Shaping a minibinder for CpaE

The target is the pilus assembly protein CpaE from Actinomycetes, possibly just one domain of it. Its site spans strands, loops and a little helix, mixing hydrophobic side chains with polar and charged ones.

Target sequence: MLVAAARQLRRLGVRWDPRPGDRFVVDQPEMADSVFWVSDFTIDVHEYGAEQILGFNGTTEWALDSVTLSDCVWLPREDQLRELLGARLVRLERAGDGWAVVTQIEGAETTTVGGDVETAYAQALLTALG

Starting binder, 63 residues: NRSGKNVLVFLIKRKKGESYEEFMERIYSILEKYAEKNPDVEEILLAPAVEDPDKILALIFFN

Predicted starting complex, target first:
């Protein structure tokens, strides 16, 4: 999925609740070229109560402060794009060497085409929310 | 729902000569100590770079 499309989805009000397997970029100049994914590994804060922190920055090259989740750009997967389209989604069909997504918005059908399925779904969603 | 929450983001890189096991142990040690000092921390998620396993982000969420 193109990051530019994902940024546009964010501008249109698509919100991200991070879960394992989600992909994202950090919208900062030094970070924007890397795609990250949320792993299954979490740290249970309940078990780590009031002890001292030692050497927080002594082992890292740098840290980002004041970054909000809204500065992270979620890259929805194909299944997540289908869920966001919801009842608007009519069908997915092959279109030449690519894919066509047919959506229904207020009784009108719209077709969007992409070279791959995620692109086609993303364009359909942008059209639906636009 | 974490949508719109403030997140502290740390980038942690594997050192030259550090095994991946040593790397993960170091990451957990850093983050466990951070959470111990900062009781407002609700959850920490780890996010490796897709094409660079030597780069791992820690996403730290607060109450």
């Amino acid at each position: 999925m193109l990051v530019a499309a994902a940024r546009q989805l964010r501008r249109l009000g698509v919100r991200w609740d991070p879960r394992p397997g989600d992909r994202f970029v950090v919208d900062q100049p030094e970070m924007a070229d890397s795609v990250f994914w949320v792993s299954d590994f979490t740290i249970d804060v309940h078990e780590y109560g009031a002890e001292q922190i030692l050497g927080f920055n002594g082992t890292t090259e740098w840290a980002l402060d004041s970054v909000t989740l809204s500065d992270c750009v979620w890259l929805p997967r194909e299944d997540q794009l289908r869920e966001l389209l919801g009842a608007r989604l009519v069908r997915l069909e092959r279109a030449g060497d690519g894919w066509a997504v047919v959506t229904q918005i207020e009784g009108a059908e719209t077709t969007t085409v992409g070279g791959d399925v995620e692109t086609a779904y993303a364009q359909a969603l942008l059209t639906a929310l636009g | 729902n974490r949508s719109g929450k403030n997140v502290l983001v740390f980038l942690i890189k594997r050192k030259k000569g550090e095994s991946y096991e040593e790397f993960m142990e170091r990451i957990y040690s850093i983050l466990e100590k951070y959470a111990e000092k900062n009781p407002d921390v609700e959850e920490i998620l780890l996010a490796p770079a897709v094409e660079d396993p030597d780069k791992i982000l820690a996403l730290i969420f607060f109450n």

All structures and changes in binding here are computed predictions, untested by measurement. Each step mutates the current lead, initially the starting binder. Mutated residues always belong to the binder, and their contact partners to the target.

Problem 1. L46 hydrogen-bonds through its backbone to target S39 and touches F41, while A49 rests against target F36. Would L46V with A49V leave binding unaffected?

Solution. No, predicted binding drops sharply, and no reliable pose emerges. Valine branches close to the backbone and may fit poorly at either position.

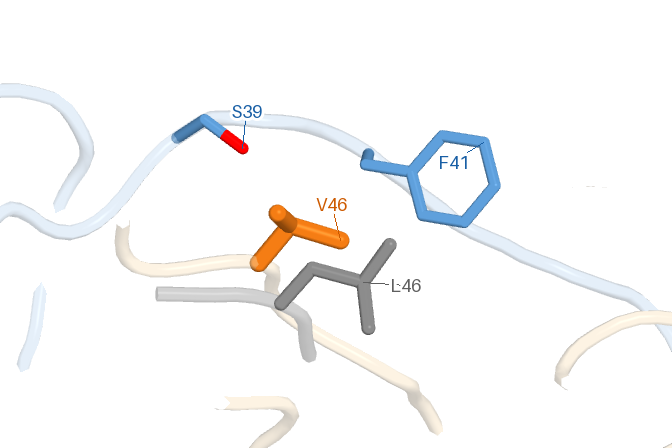
L46V beside target S39 and F41, with the old side chain gray, the new one orange and target residues blue. Dashes in these pictures mark polar contacts in a single prediction; a bond that most other predictions lack is treated as absent in the text.

Problem 2. R26 has no steady partner, while I44 pairs backbones with target I43. Do R26A and I44V sacrifice binding strength?

Solution. Yes, predicted strength falls. V44 still touches target I43 but loses the backbone hydrogen bond, which may loosen the binder's second strand.

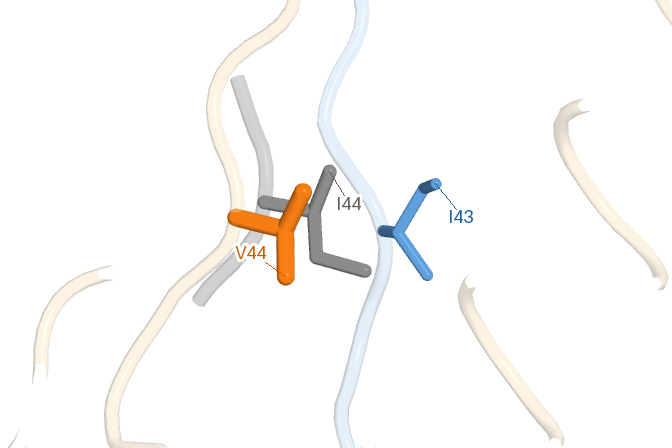
I44V beside target I43.

Problem 3. Neither R26 nor E42 makes lasting contact, and L59 leans on target F24. Is the R26S, E42M, L59V variant an improvement?

Solution. No, it is a large predicted regression, with no dependable pose. Shortening L59 might leave a hydrophobic gap, though the other mutations could also matter.

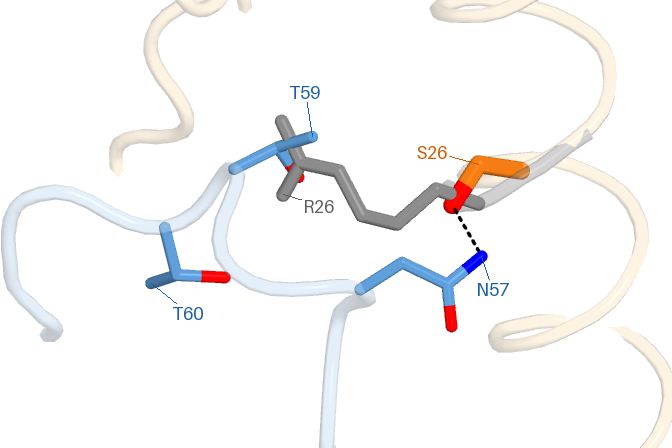
R26S with target N57, T59 and T60.

Problem 4. L8 touches target D65, F10 meets F56 and A63, and K37 meets I53. Would L8K, F10M and K37W leave binding unaffected?

Solution. Yes, predicted binding is essentially unchanged, and the lead stays. K8 and M10 only graze the target, and W37 finds no steady partner. New contacts with target D17 and P18 may offset the losses.

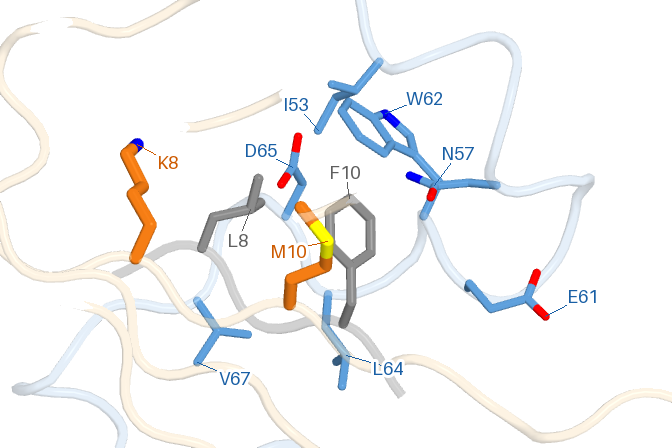
F10M and L8K near target W62, D65 and V67.

Problem 5. K33 touches target I53, and P48 pairs backbones with target W37. Do K33N and P48M sacrifice strength?

Solution. No, modelled strength is about the same, and neither is kept. N33 meets target F56, while M48 retains the pairing and adds S39 and F41. Packing lost by binder F10 and V50 may cancel any gain.

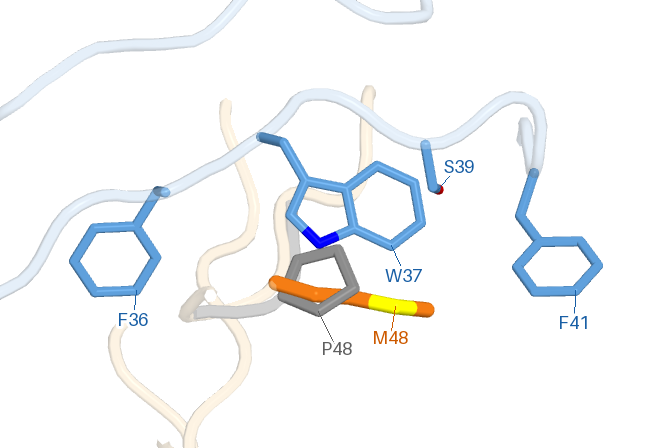
P48M beside target W37, S39 and F41.

Problem 6. S3 and E43 only brush the target, while V9 pairs backbones with target L64 and touches V67. Do S3E, V9W and E43L improve binding?

Solution. No, the prediction is a regression. W9 reaches target V26 and C72, and L43 meets T42, but the backbone pairing shifts to target D65 and binder R2 loses its hydrogen bonds. The bulky indole may displace the first strand.

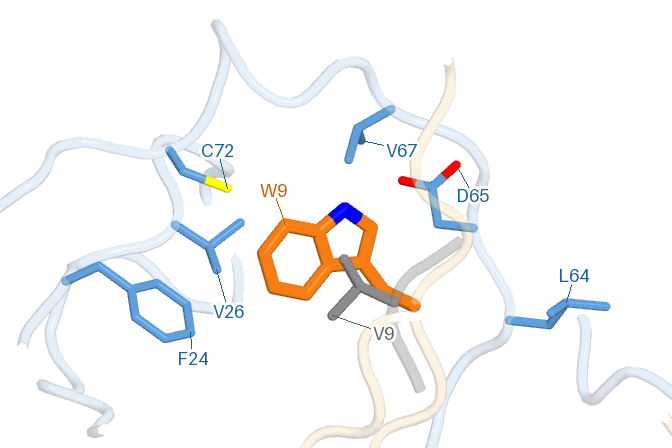
V9W among target V26, D65, V67 and C72.

Problem 7. R2 hydrogen-bonds to target D17 and P18, E36 touches E51, and V41 touches V45. Would R2V, E36K and V41M leave binding as it is?

Solution. No, binding is expected to drop. K36 meets target I53 and M41 keeps V45, but V2 makes only glancing contact. Losing the hydrogen bonds at position 2 is a plausible cause.

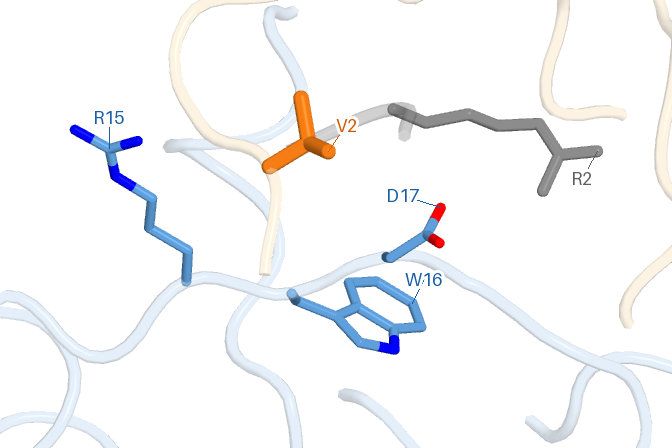
R2V near target R15, W16 and D17, with the old binder laid onto the new pose.

Problem 8. V7 pairs backbones with target V67 and touches T68 and L69, while E32 lies against target Y48. Do V7T and E32R cost binding strength?

Solution. No, predicted strength improves, and this becomes the current lead. T7 keeps only target L69, and R32 stays against Y48, so the contacts do not explain the gain. A positive charge may suit this acidic stretch of the target.

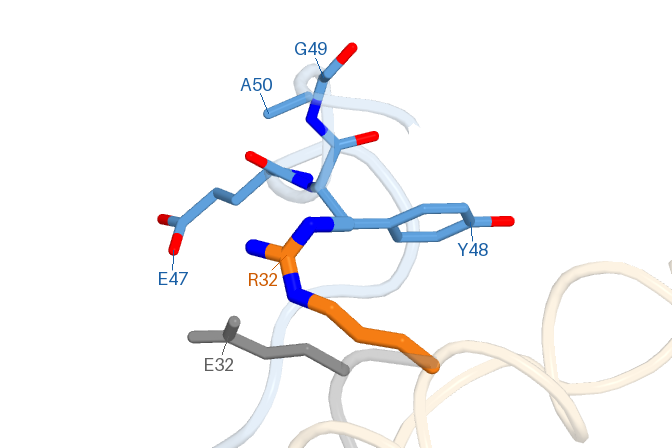
E32R beside target E47 and Y48.

Problem 9. F10 now touches target W62 and L64, E36 has no steady partner, and V50 rests on target V35 and W37. Is the F10R, E36K, V50E variant an improvement?

Solution. Yes, it is a predicted improvement, and all three carry forward. R10 lies against target W62 and hydrogen-bonds to the backbone of D65 and V67. E50 adds a salt bridge to target R23, and K36 meets Y48. Adding polar bonds while retaining packing probably helps, though no mutation is tested alone.

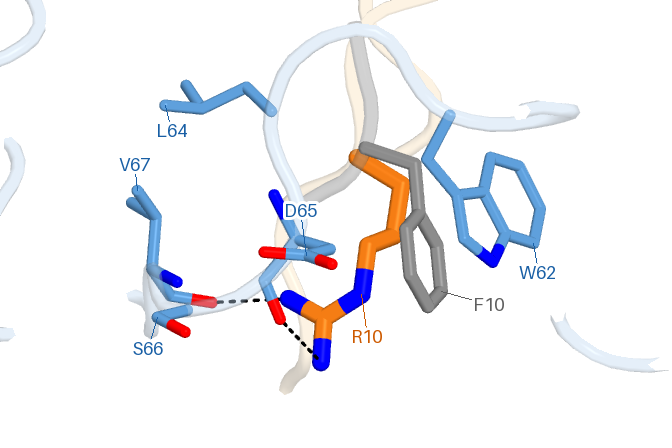
F10R among target W62, D65 and V67.

Problem 10. R2 bonds to target D17 and P18, L45 touches V38 and T42, and F62 makes no steady contact. Would R2H, L45M and F62A leave binding unaffected?

Solution. No, computed binding rises, giving a new lead. H2 gives up target P18 but adds a side-chain hydrogen bond to D17, which may secure the binder's N-terminus. M45 keeps only target V38, and A62 has no steady partner, leaving their contributions unclear.

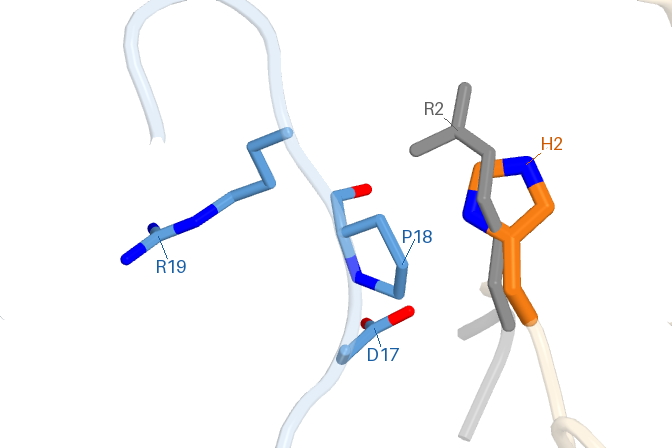
R2H beside target D17 and P18.

Problem 11. R10 bonds to the target backbone, E43 skims target T42 and V45, and E50 forms the salt bridge to R23. Do R10N, E43K and E50N sacrifice strength?

Solution. Yes, predicted strength falls steeply, and the binder cannot be placed reliably. Asparagine, short and neutral, probably replaces neither arginine's reach nor glutamate's charge.

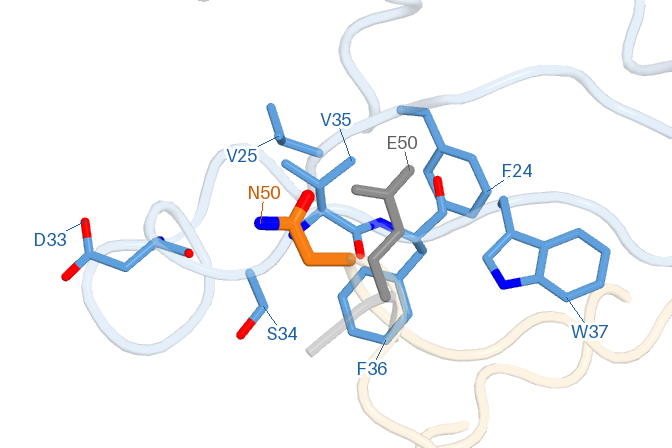
E50N near target V35 and W37, with the variant laid onto the earlier design's pose.

Problem 12. L11 touches target M31 and pairs backbones with A63 and L64. R32 now forms a salt bridge with target E51, and M45 touches V38. Do L11I, R32P and M45F improve binding?

Solution. No, modelled binding regresses badly. F45 adds target T42, but I11 loses the L64 pairing, and binder T7 and R10 also lose hydrogen bonds. P32 forfeits the salt bridge and, lacking a backbone NH, may distort the binder's helix.

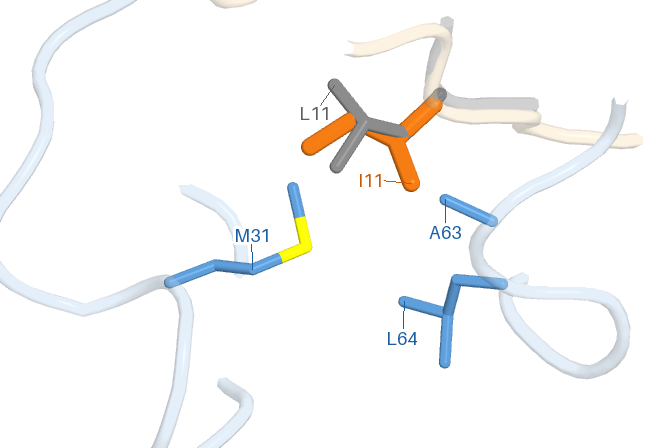
L11I beside target M31, A63 and L64.

Problem 13. T7 now pairs backbones with target L69, and E42 grazes V45. Would T7Y and E42L leave binding unchanged?

Solution. No, predicted binding drops. Y7 keeps the pairing and adds target P18, while L42 has no steady partner. Binder F61 loses P18, so tyrosine may be crowding it out.

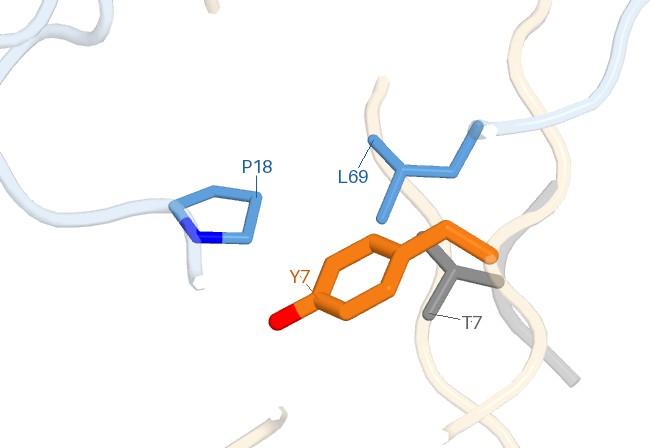
T7Y beside target P18 and L69.

Problem 14. K33 lies against target I53 and F56, E42 skims V45, and L57 nestles against F24 and F36. Do K33V, E42Q and L57S cost strength?

Solution. Yes, the computed loss is large. V33 loses its partners, Q42 remains peripheral, S57 keeps only target F36, and binder R10 lets go of D65. The shorter side chains at 33 and 57 probably leave hydrophobic surface uncovered.

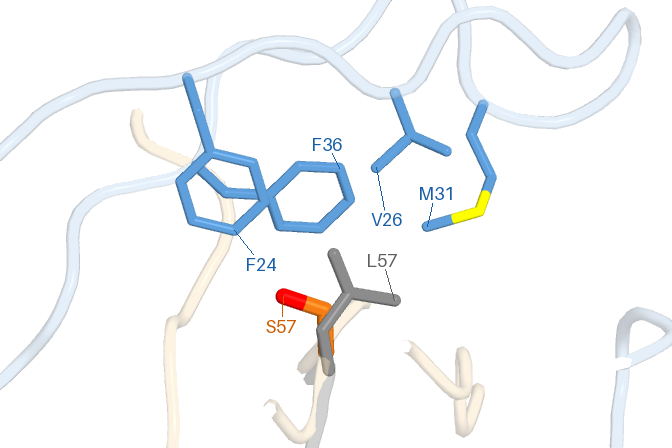
L57S near target F24 and F36.

Problem 15. A47 sits against target F24, P48 pairs with W37, and F61 touches P18. Is the A47F, P48F, F61M variant an improvement?

Solution. No, it is a severe predicted regression, without a trustworthy pose. Position 48 accepted methionine earlier, so crowding at 47 is a reasonable but unproven suspect.

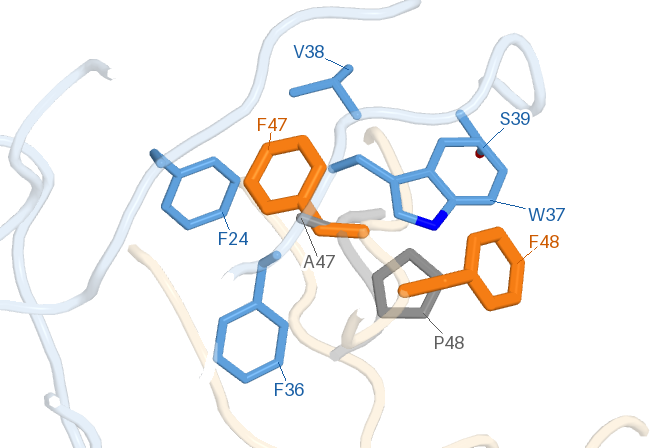
A47F and P48F near target F24, F36 and W37.

Problem 16. L11 contacts target M31, A63 and L64, P48 pairs with W37, and F61 meets P18. Would L11I, P48V and F61Y leave binding unaffected?

Solution. No, predicted binding drops sharply. V48 keeps its pairing, but Y61 only brushes target P18 and L69, and I11 loses L64. Binder T7 and R10 lose the same hydrogen bonds as in step 12, suggesting that isoleucine's branching disturbs the first strand.

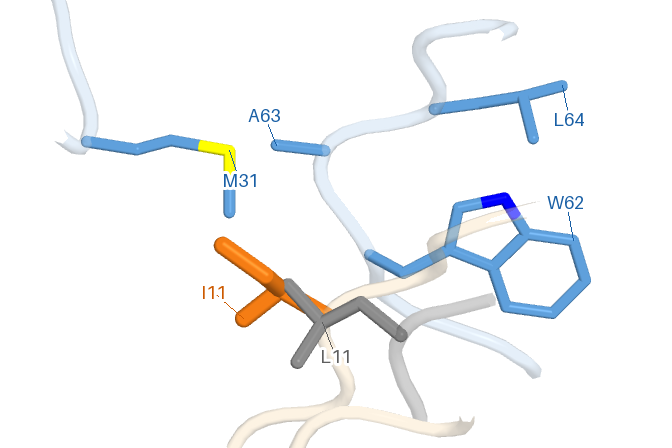
L11I among target M31, W62, A63 and L64.

The best design comes from step 10. It carries R2H, V7T, F10R, E32R, E36K, L45M, V50E and F62A, and is predicted to bind far better than the start.

Final sequence: NHSGKNTLVRLIKRKKGESYEEFMERIYSILRKYAKKNPDVEEIMLAPAEEDPDKILALIFAN

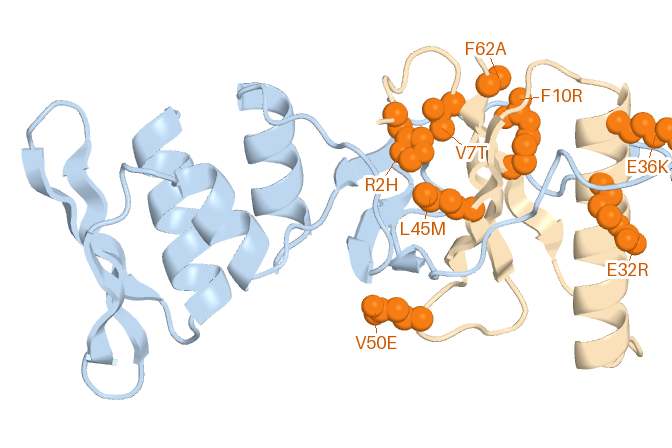
The final complex, with the target pale blue, the binder pale orange and side chains that differ from the start as orange spheres.

What does this target want? The predictions favor two binder strands that pair with its backbone: T7, V9 and L11 along target A63 to L69, and I44, L46 and P48 along target W37 to I43. They favor a small A47 and a hydrophobic L57 against target F24, and a long side chain such as K33 across target I53 and F56, although asparagine is tolerated there.

Around that core, they favor polar partners: H2 for target D17, R10 for the backbone of target D65 and V67, R32 for target E51, and E50 for target R23. They disfavor large aromatics at binder positions 7, 9 and 47, isoleucine at 11, valine at 44 or 46, proline at 32, serine at 57, and asparagine at 10 and 50. Because every step combines mutations, each of these preferences remains an inference.